User: The target is the antirestriction protein ArdA from Corynebacterium, or possibly one domain of it: MERHTLDERAPAWDPETEAAWYQWRPRIAPEHQDAAWKLYMDDPDAFLVYLDHYYLDEQPEDIRADLESIFFGSYDTREAWAQEVIEVLGWDAALRQALQAASIPEEAVSWRPEVLLEHAASMGFRFYSRGGRIHVFAE

The starting design is a 67-residue minibinder: DDDDDDDDDSREKRMARIARRFFKNFVPKLLYLMLDPSDGDDSSSLVDLLLDFIQAAKDRLEARLQR

The two are predicted to dock like this:
């Protein structure tokens, strides 16, 4: 059994992740192989989720651009994702500014990110667990 | 060595995708339910502020998508 192949440059140490990559590699189109290897090396878990759920259905010309168009990020918890959503939409900053302008303490109101999570699927967000983290895609 | 610009582009792309989805599926009720007044405080000044904030958040989403 060969542990060192010419195609392995700095693989993830996790044997299950390596096995999933080697099962996928022959199914990836020849023109995507170099980009796929780099994407795998950058973030193996997120990329393997992309391959499992999106790659064959998307049939992209540019695999990196396709991944970047739908991949939101990887988080320790779903709540961390929901908090980032509130931040990137500018809602948290706007709320804090409004409270300050009205001389109302910040603790008079808080966010309930679980409400966003309850609606996430209907908005096109999908959550996948792999490698102890949650990977979020926006279809 | 100068590929740090990609991180800023990725965040903008995420923001645009999120704004599009929230505008398409946004209901003021969702944003209202996402806000929790401390100890159930329902003073009229806080409630009025939250309702104004919700309308402003909706207007901001619309402006971002019309750009």
């Amino acid at each position: 059994m060969e542990r060192h192949t010419l195609d392995e440059r700095a693989p993830a140490w996790d044997p299950e992740t390596e096995a999933a990559w080697y099962q996928w590699r022959p199914r990836i189109a020849p023109e995507h192989q170099d980009a796929a290897w780099k994407l795998y090396m950058d973030d193996p878990d997120a990329f393997l989720v992309y391959l499992d759920h999106y790659y064959l259905d998307e049939q992209p010309e540019d695999i990196r651009a396709d991944l970047e168009s739908i991949f939101f990020g990887s988080y320790d918890t779903r709540e961390a994702w929901a908090q980032e959503v509130i931040e990137v939409l500018g809602w948290d900053a706007a709320l804090r500014q409004a409270l300050q302008a009205a001389s109302i303490p910040e603790e008079a109101v808080s966010w309930r990110p679980e409400v966003l999570l309850e609606h996430a699927a209907s908005m096109g967000f999908r959550f996948y667990s792999r490698g102890g983290r949650i990977h979020v895609f926006a279809e | 060595d100068d590929d740090d610009d990609d991180d800023d582009d990725s965040r903008e792309k995420r923001m645009a995708r999120i704004a599009r989805r929230f505008f398409k599926n946004f209901v003021p009720k969702l944003l209202y339910l996402m806000l929790d007044p401390s100890d159930g405080d329902d003073s009229s000044s806080l409630v009025d502020l939250l309702l104004d904030f919700i309308q402003a958040a909706k207007d901001r989403l619309e402006a971002r998508l019309q750009r």

Where do they meet?

Expert: The site is a mostly helical, hydrophobic surface that includes the target's F72, L89, W91, W111 and M123. The binder brings three helices to it, plus a short strand that pairs with the target's backbone around S110. All structures here are computed, as is every verdict on whether binding rises, falls or holds; nothing is measured.

User: Each round builds on the baseline, the best design so far. What's the likely effect of M34F with R60K?

Expert: Likely a large loss in binding. M34, in binder helix 2, nestles among the target's I86, W111, V115 and L116, while R60 in helix 3 hydrogen-bonds to the backbone of target G90. The variant has no reliable placement. A rigid ring may not fit where methionine bends, but either substitution could be responsible.

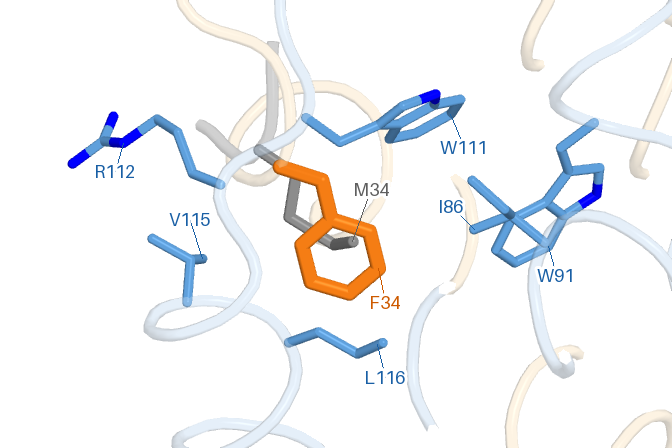
M34F beside target I86, W91, W111, R112, V115 and L116, with the old side chain gray, the new one orange and target residues blue. Dashes in these pictures mark polar contacts in a single prediction; only those that persist from model to model count as bonds in the text.

User: Explain what F22R does to binding.

Expert: It is predicted to enhance binding. F22, in helix 1, lies against the target's V85, L89, L116 and M123. Arginine keeps M123, reaches F125 and hydrogen-bonds to the backbone of A138 and E139. Its long stem and polar tip seem to suit this border between hydrophobic surface and chain end. Binder V27 and M34 also gain contact with target W91. F22R joins the baseline.

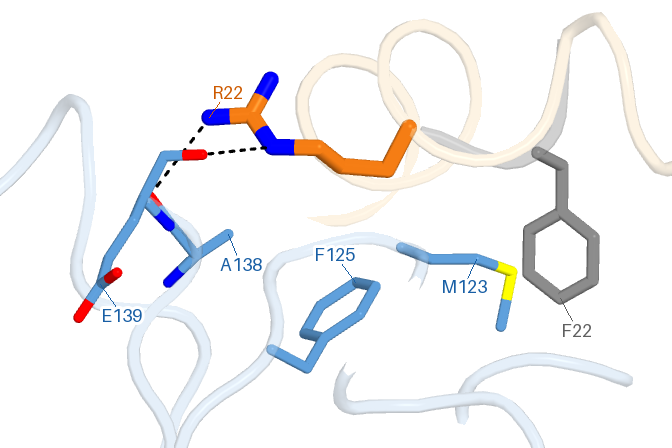
F22R with target M123, F125, A138 and E139, the old binder laid onto the new pose.

User: Do M34L and L35V make this a better binder?

Expert: No, a far worse one by prediction. M34 touches the target's W91, W111, V115 and L116, and L35, in the binder's strand, rests on V109 and W111. Afterwards, no convincing complex emerges. Both replacements are hydrophobic, so shape probably matters, though their effects can't be separated.

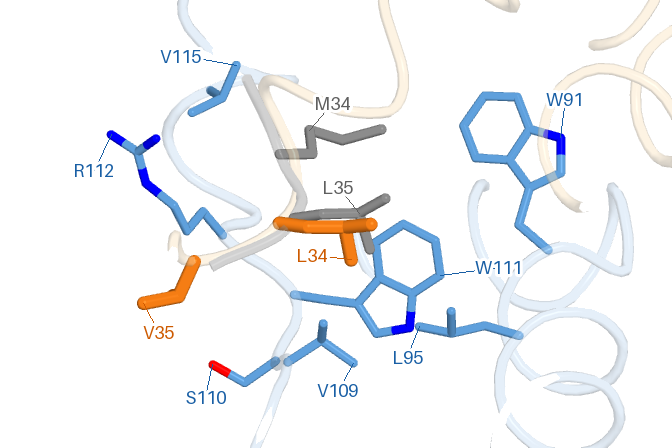
M34L and L35V among target W91, L95, V109, W111 and V115.

User: Do M15E and L33Y make the association less stable?

Expert: Yes, it is expected to become much less stable. M15 in helix 1 touches the target's F72 and E84, and L33 in helix 2 covers V115. The new pose is uncertain. Glutamate might repel E84, or tyrosine might be too bulky.

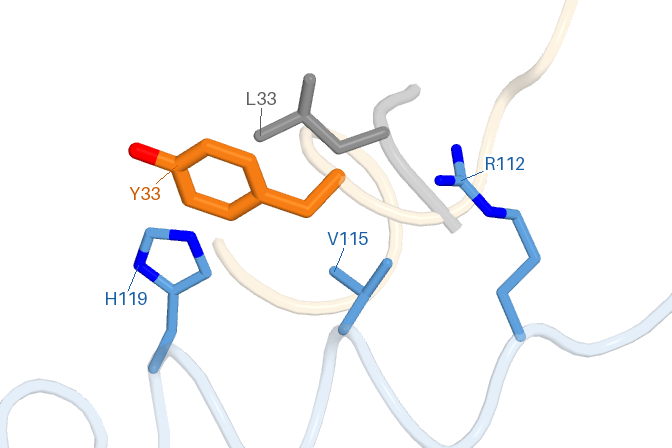
L33Y near target R112, V115 and H119.

User: What's the likely effect of F23I with P37M?

Expert: Likely a gain. In helix 1, F23 contacts the target's V85, L89, W91, L116, M123 and F125; isoleucine keeps just L89, W91 and M123. Strand position 37 only grazes the target either way. Binder F26 gains target S122, so the smaller side chain may let its neighbours settle, but neither substitution can be credited alone. Both are carried forward.

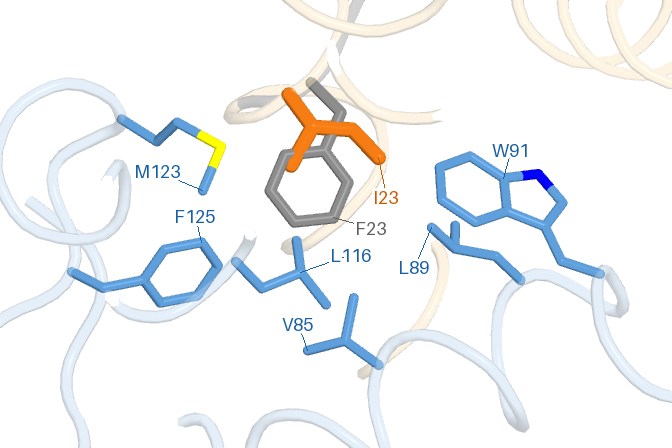
F23I with target V85, L89, W91, L116, M123 and F125.

User: Explain what E12F does to binding.

Expert: It impairs predicted binding. E12 in helix 1 only brushes target V88, whereas phenylalanine packs against it. Elsewhere, binder F26, S38 and L50 lose contacts while others gain them, so the extra packing may come at the cost of a shifted fit.

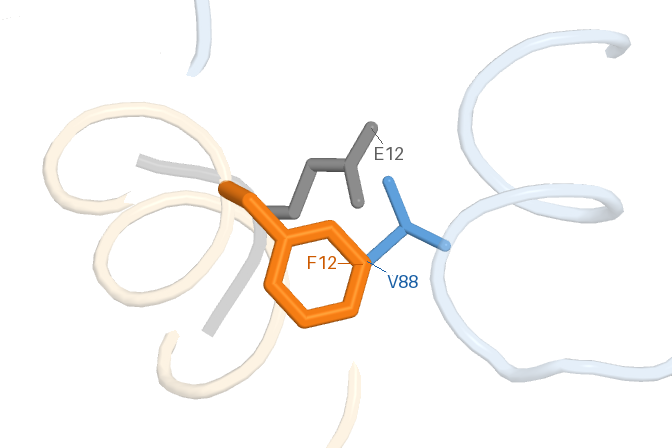
E12F beside target V88.

User: Do M15K and F26H make it a better binder?

Expert: No, it is predicted to be no different. Lysine keeps methionine's contacts with the target's F72, E84 and V88 and adds a salt bridge to E84. In the loop after helix 1, histidine still touches target M123 and replaces packing on S122 with a hydrogen bond. Both positions seem to accept polar groups.

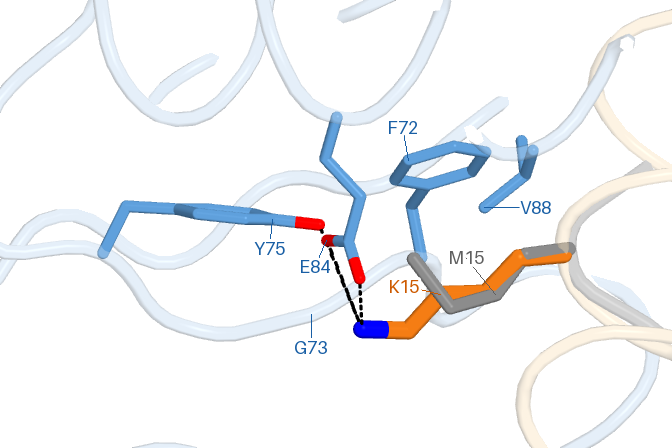
M15K with target F72, G73, Y75, E84 and V88.

User: Does L33S make the association less stable?

Expert: Yes, the modelled association weakens. Serine keeps the backbone hydrogen bond to target R112 but loses leucine's contact with V115. Binder L30 picks up V115, apparently without making up for that hydrophobic cover.

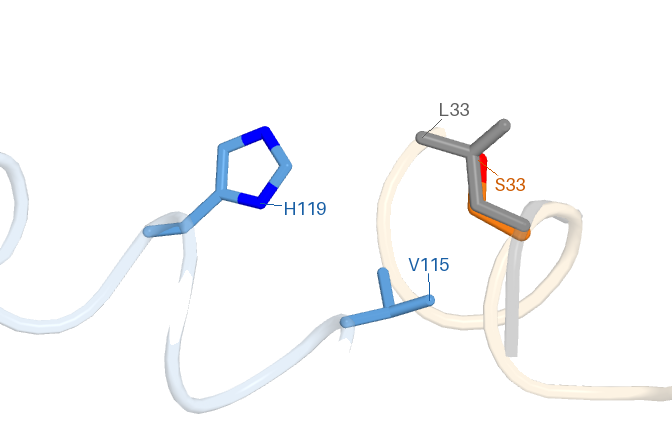
L33S near target V115 and H119.

User: What's the likely effect of R20L with K58Y?

Expert: Likely a loss. R20 in helix 1 scarcely reaches target L89, and K58 in helix 3 has no lasting contact. Both replacements pack on L89, and tyrosine hydrogen-bonds to target W91. However, binder R22 loses its packing on A138 and E139, and F26 leaves S122, which may outweigh the gains.

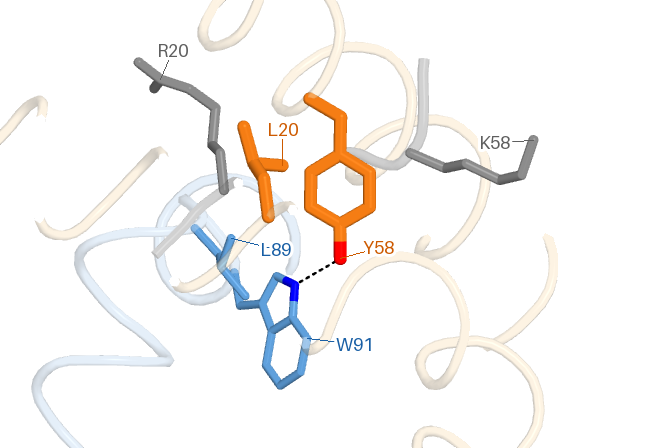
R20L and K58Y with target L89 and W91, the old binder laid onto the new pose.

User: Explain what A19M and L46M do to binding.

Expert: They are predicted to impair it severely. A19 in helix 1 touches target L89; methionine also reaches F72, V85 and F125. In helix 3, position 46 keeps target I104 but loses V109. Binder V27 also parts from target W91. The larger residue at 19 may wedge the surfaces apart, though L46M could contribute.

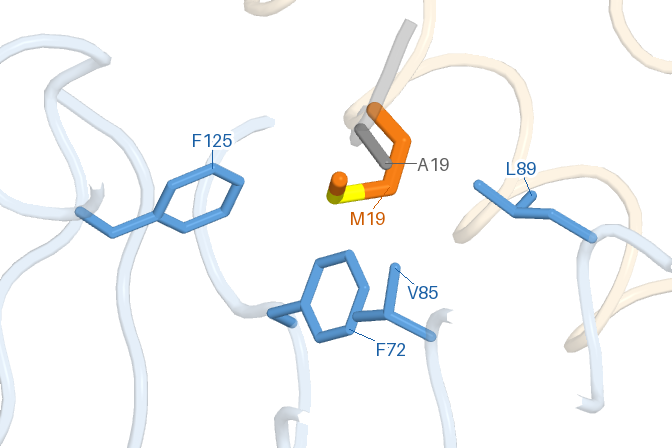
A19M among target F72, V85, L89 and F125.

User: Does M15K alone make it a better binder?

Expert: No, computed binding is about the same. Lysine keeps target F72 and forms the E84 salt bridge, but loses V88 here. Exposed salt bridges often add little, because water competes for both charges.

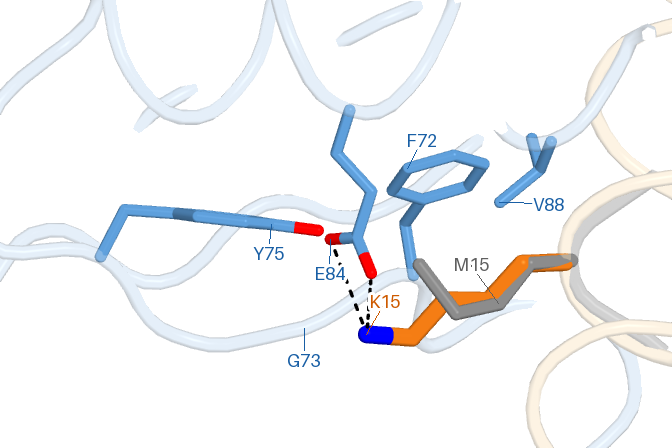
M15K beside target F72, E84 and V88.

User: Do M15K and S38D make the association less stable?

Expert: No, predicted stability barely changes. K15 again pairs with target E84. In the loop after the binder's strand, aspartate loses serine's hydrogen bond to the backbone of target E107 and its packing on A108. The backbone bond to A108 survives, and may be what matters more.

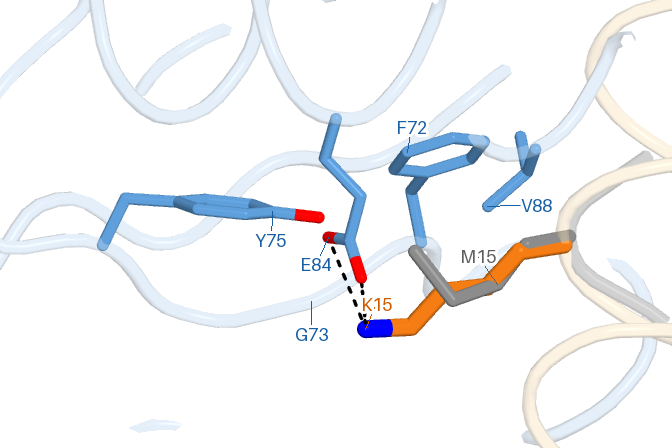
M15K with target F72, Y75, E84 and V88.

User: What's the likely effect of V27T?

Expert: Likely a large loss. V27 in helix 2 packs against target W91, while threonine holds no steady contact. The two are nearly the same size, so the likely cause is a hydroxyl replacing a methyl beside the tryptophan ring.

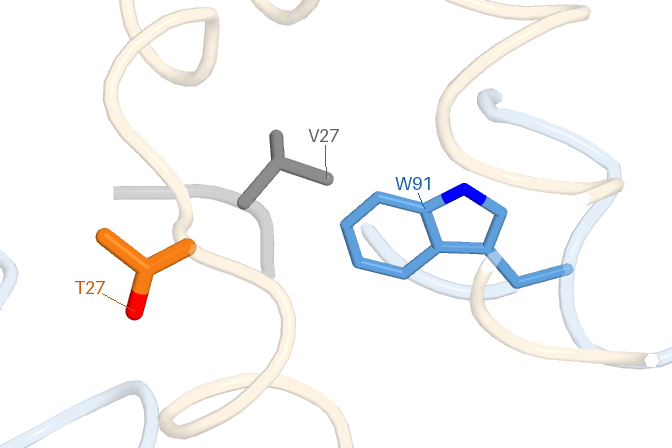
V27T beside target W91.

User: Explain what L35F does to binding.

Expert: It sharply impairs modelled binding. Phenylalanine keeps leucine's contacts with the target's V109 and W111 and adds L95, but binder L46 loses V109. The space seems fitted to leucine, with a ring disturbing the packing nearby.

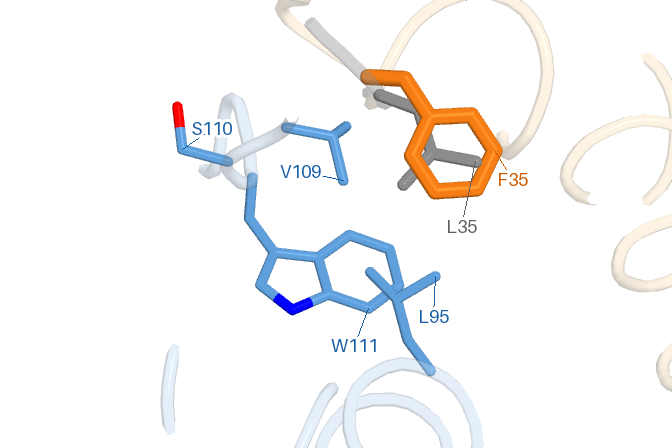
L35F with target L95, V109, S110 and W111.

User: Does I18M make it a better binder?

Expert: No, the prediction is about level. I18 in helix 1 touches target F72, and methionine extends to I70 and F71. Binder R14 loses its hydrogen bond to the F71 backbone, so the changes may cancel.

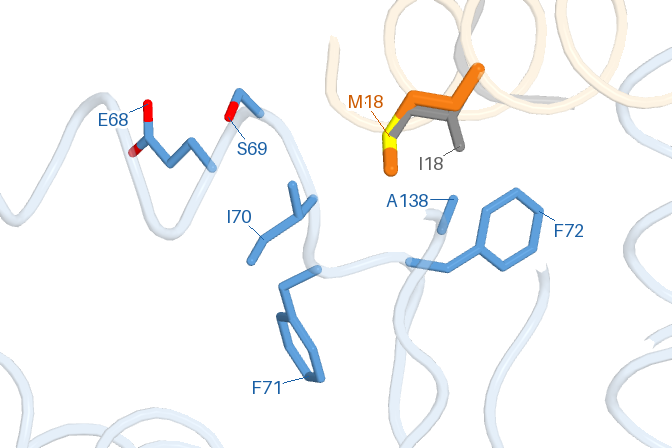
I18M near target I70, F71, F72 and A138.

User: Does L35P make the association less stable?

Expert: Yes, far less stable by prediction, with no trustworthy pose. Proline probably can't reproduce leucine's packing on the target's V109 and W111. Its ring also constrains the backbone, which could distort the strand pairing next door.

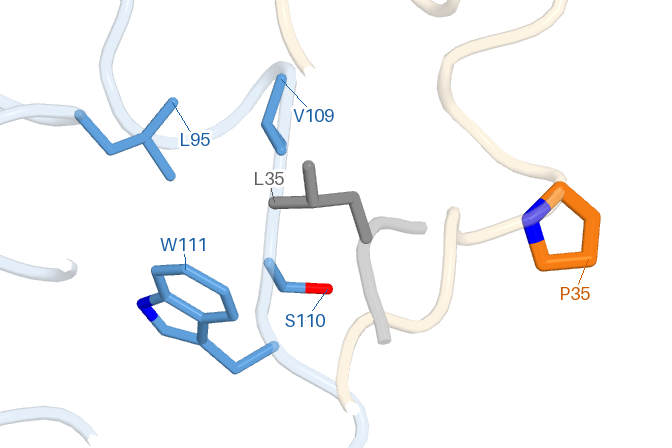
L35P with target L95, V109, S110 and W111, the variant laid onto the earlier design's pose.

User: What's the likely effect of L30A?

Expert: Likely a large loss. L30 in helix 2 packs on the target's L116 and H119, whereas alanine merely grazes V115. Binder F26 shifts from S122 to H119, but presumably can't fill the gap.

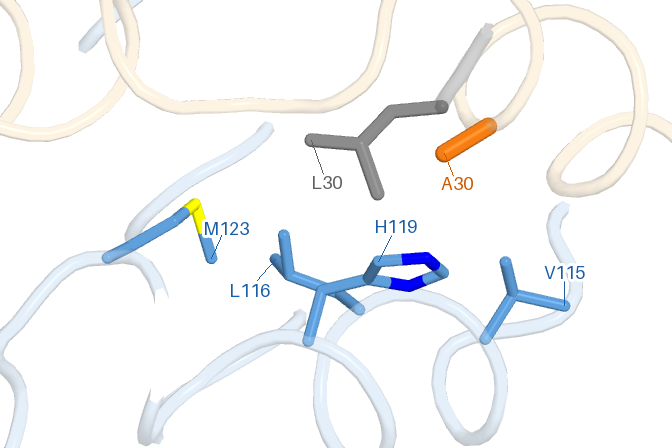
L30A with target V115, L116, H119 and M123.

User: Explain what L31I does to binding.

Expert: It is expected to impair it. Both side chains, in helix 2, touch the target's W91 and W111, so those contacts don't explain the drop. Isoleucine branches nearer the backbone and may nudge the helix; binder L33 does lose target V115.

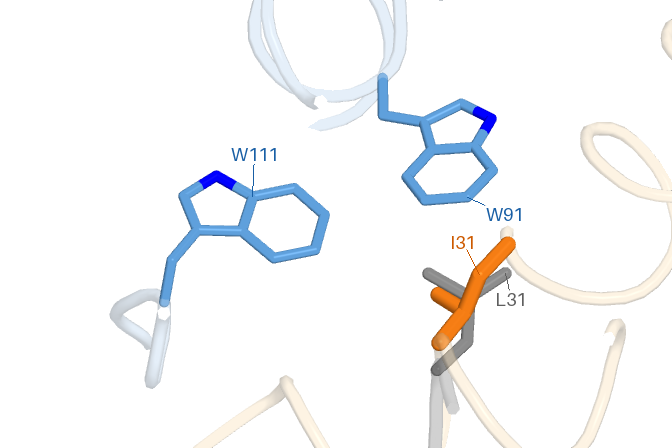
L31I beside target W91 and W111.

User: Do D8E and M15K make it a better binder?

Expert: No, predicted binding is much the same. Position 8 in helix 1 has no steady target contact with either acid. K15 keeps methionine's contacts and adds the E84 salt bridge, again without clear benefit.

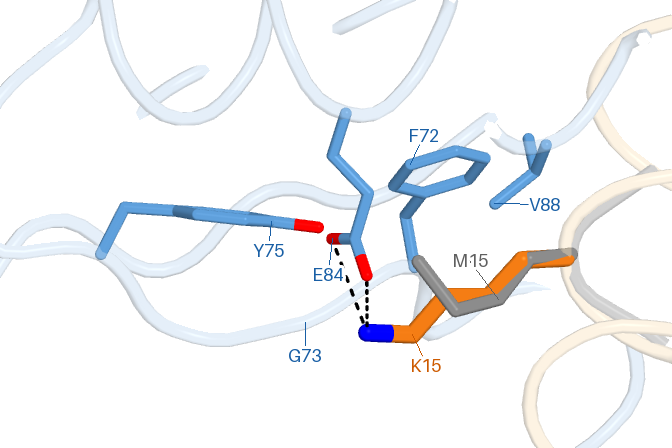
M15K near target F72, G73, E84 and V88.

User: Which design is best overall?

Expert: The one carrying F22R, F23I and P37M, which has a confidently modelled interface and is predicted to bind far better than the start: DDDDDDDDDSREKRMARIARRRIKNFVPKLLYLMLDMSDGDDSSSLVDLLLDFIQAAKDRLEARLQR

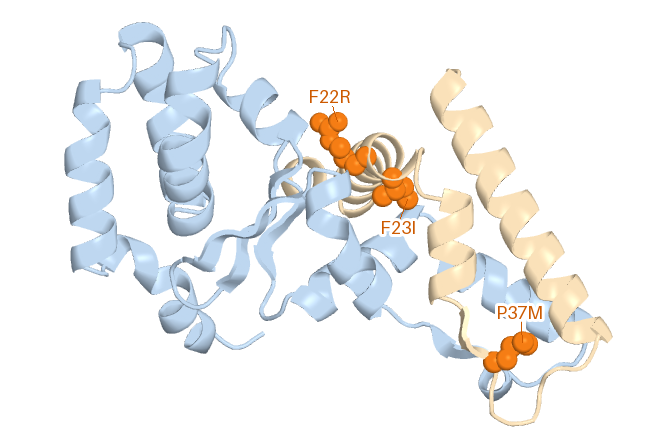
The final complex, target pale blue and binder pale orange, with side chains that differ from the start as orange spheres.

User: What does this target want from a binder?

Expert: The predictions favor a closely fitted hydrophobic core: binder V27 and L31 on target W91, L30 on L116 and H119, L33 on V115, and L35 on V109 and W111. Binder M34 and F53 also touch both tryptophans, though neither is changed alone. Backbone hydrogen bonds from binder positions 34, 36 and 38 tie down the target's R112, S110 and A108.

At the edge, they favor arginine at binder position 22, reaching the target's chain end, and isoleucine at 23 together with methionine at 37. Position 15 accepts methionine or lysine, and 18 isoleucine or methionine.

They disfavor polar groups at 27 or 33, shrinking 30, reshaping the leucines at 31 or 35, and adding bulk simply to make more contacts.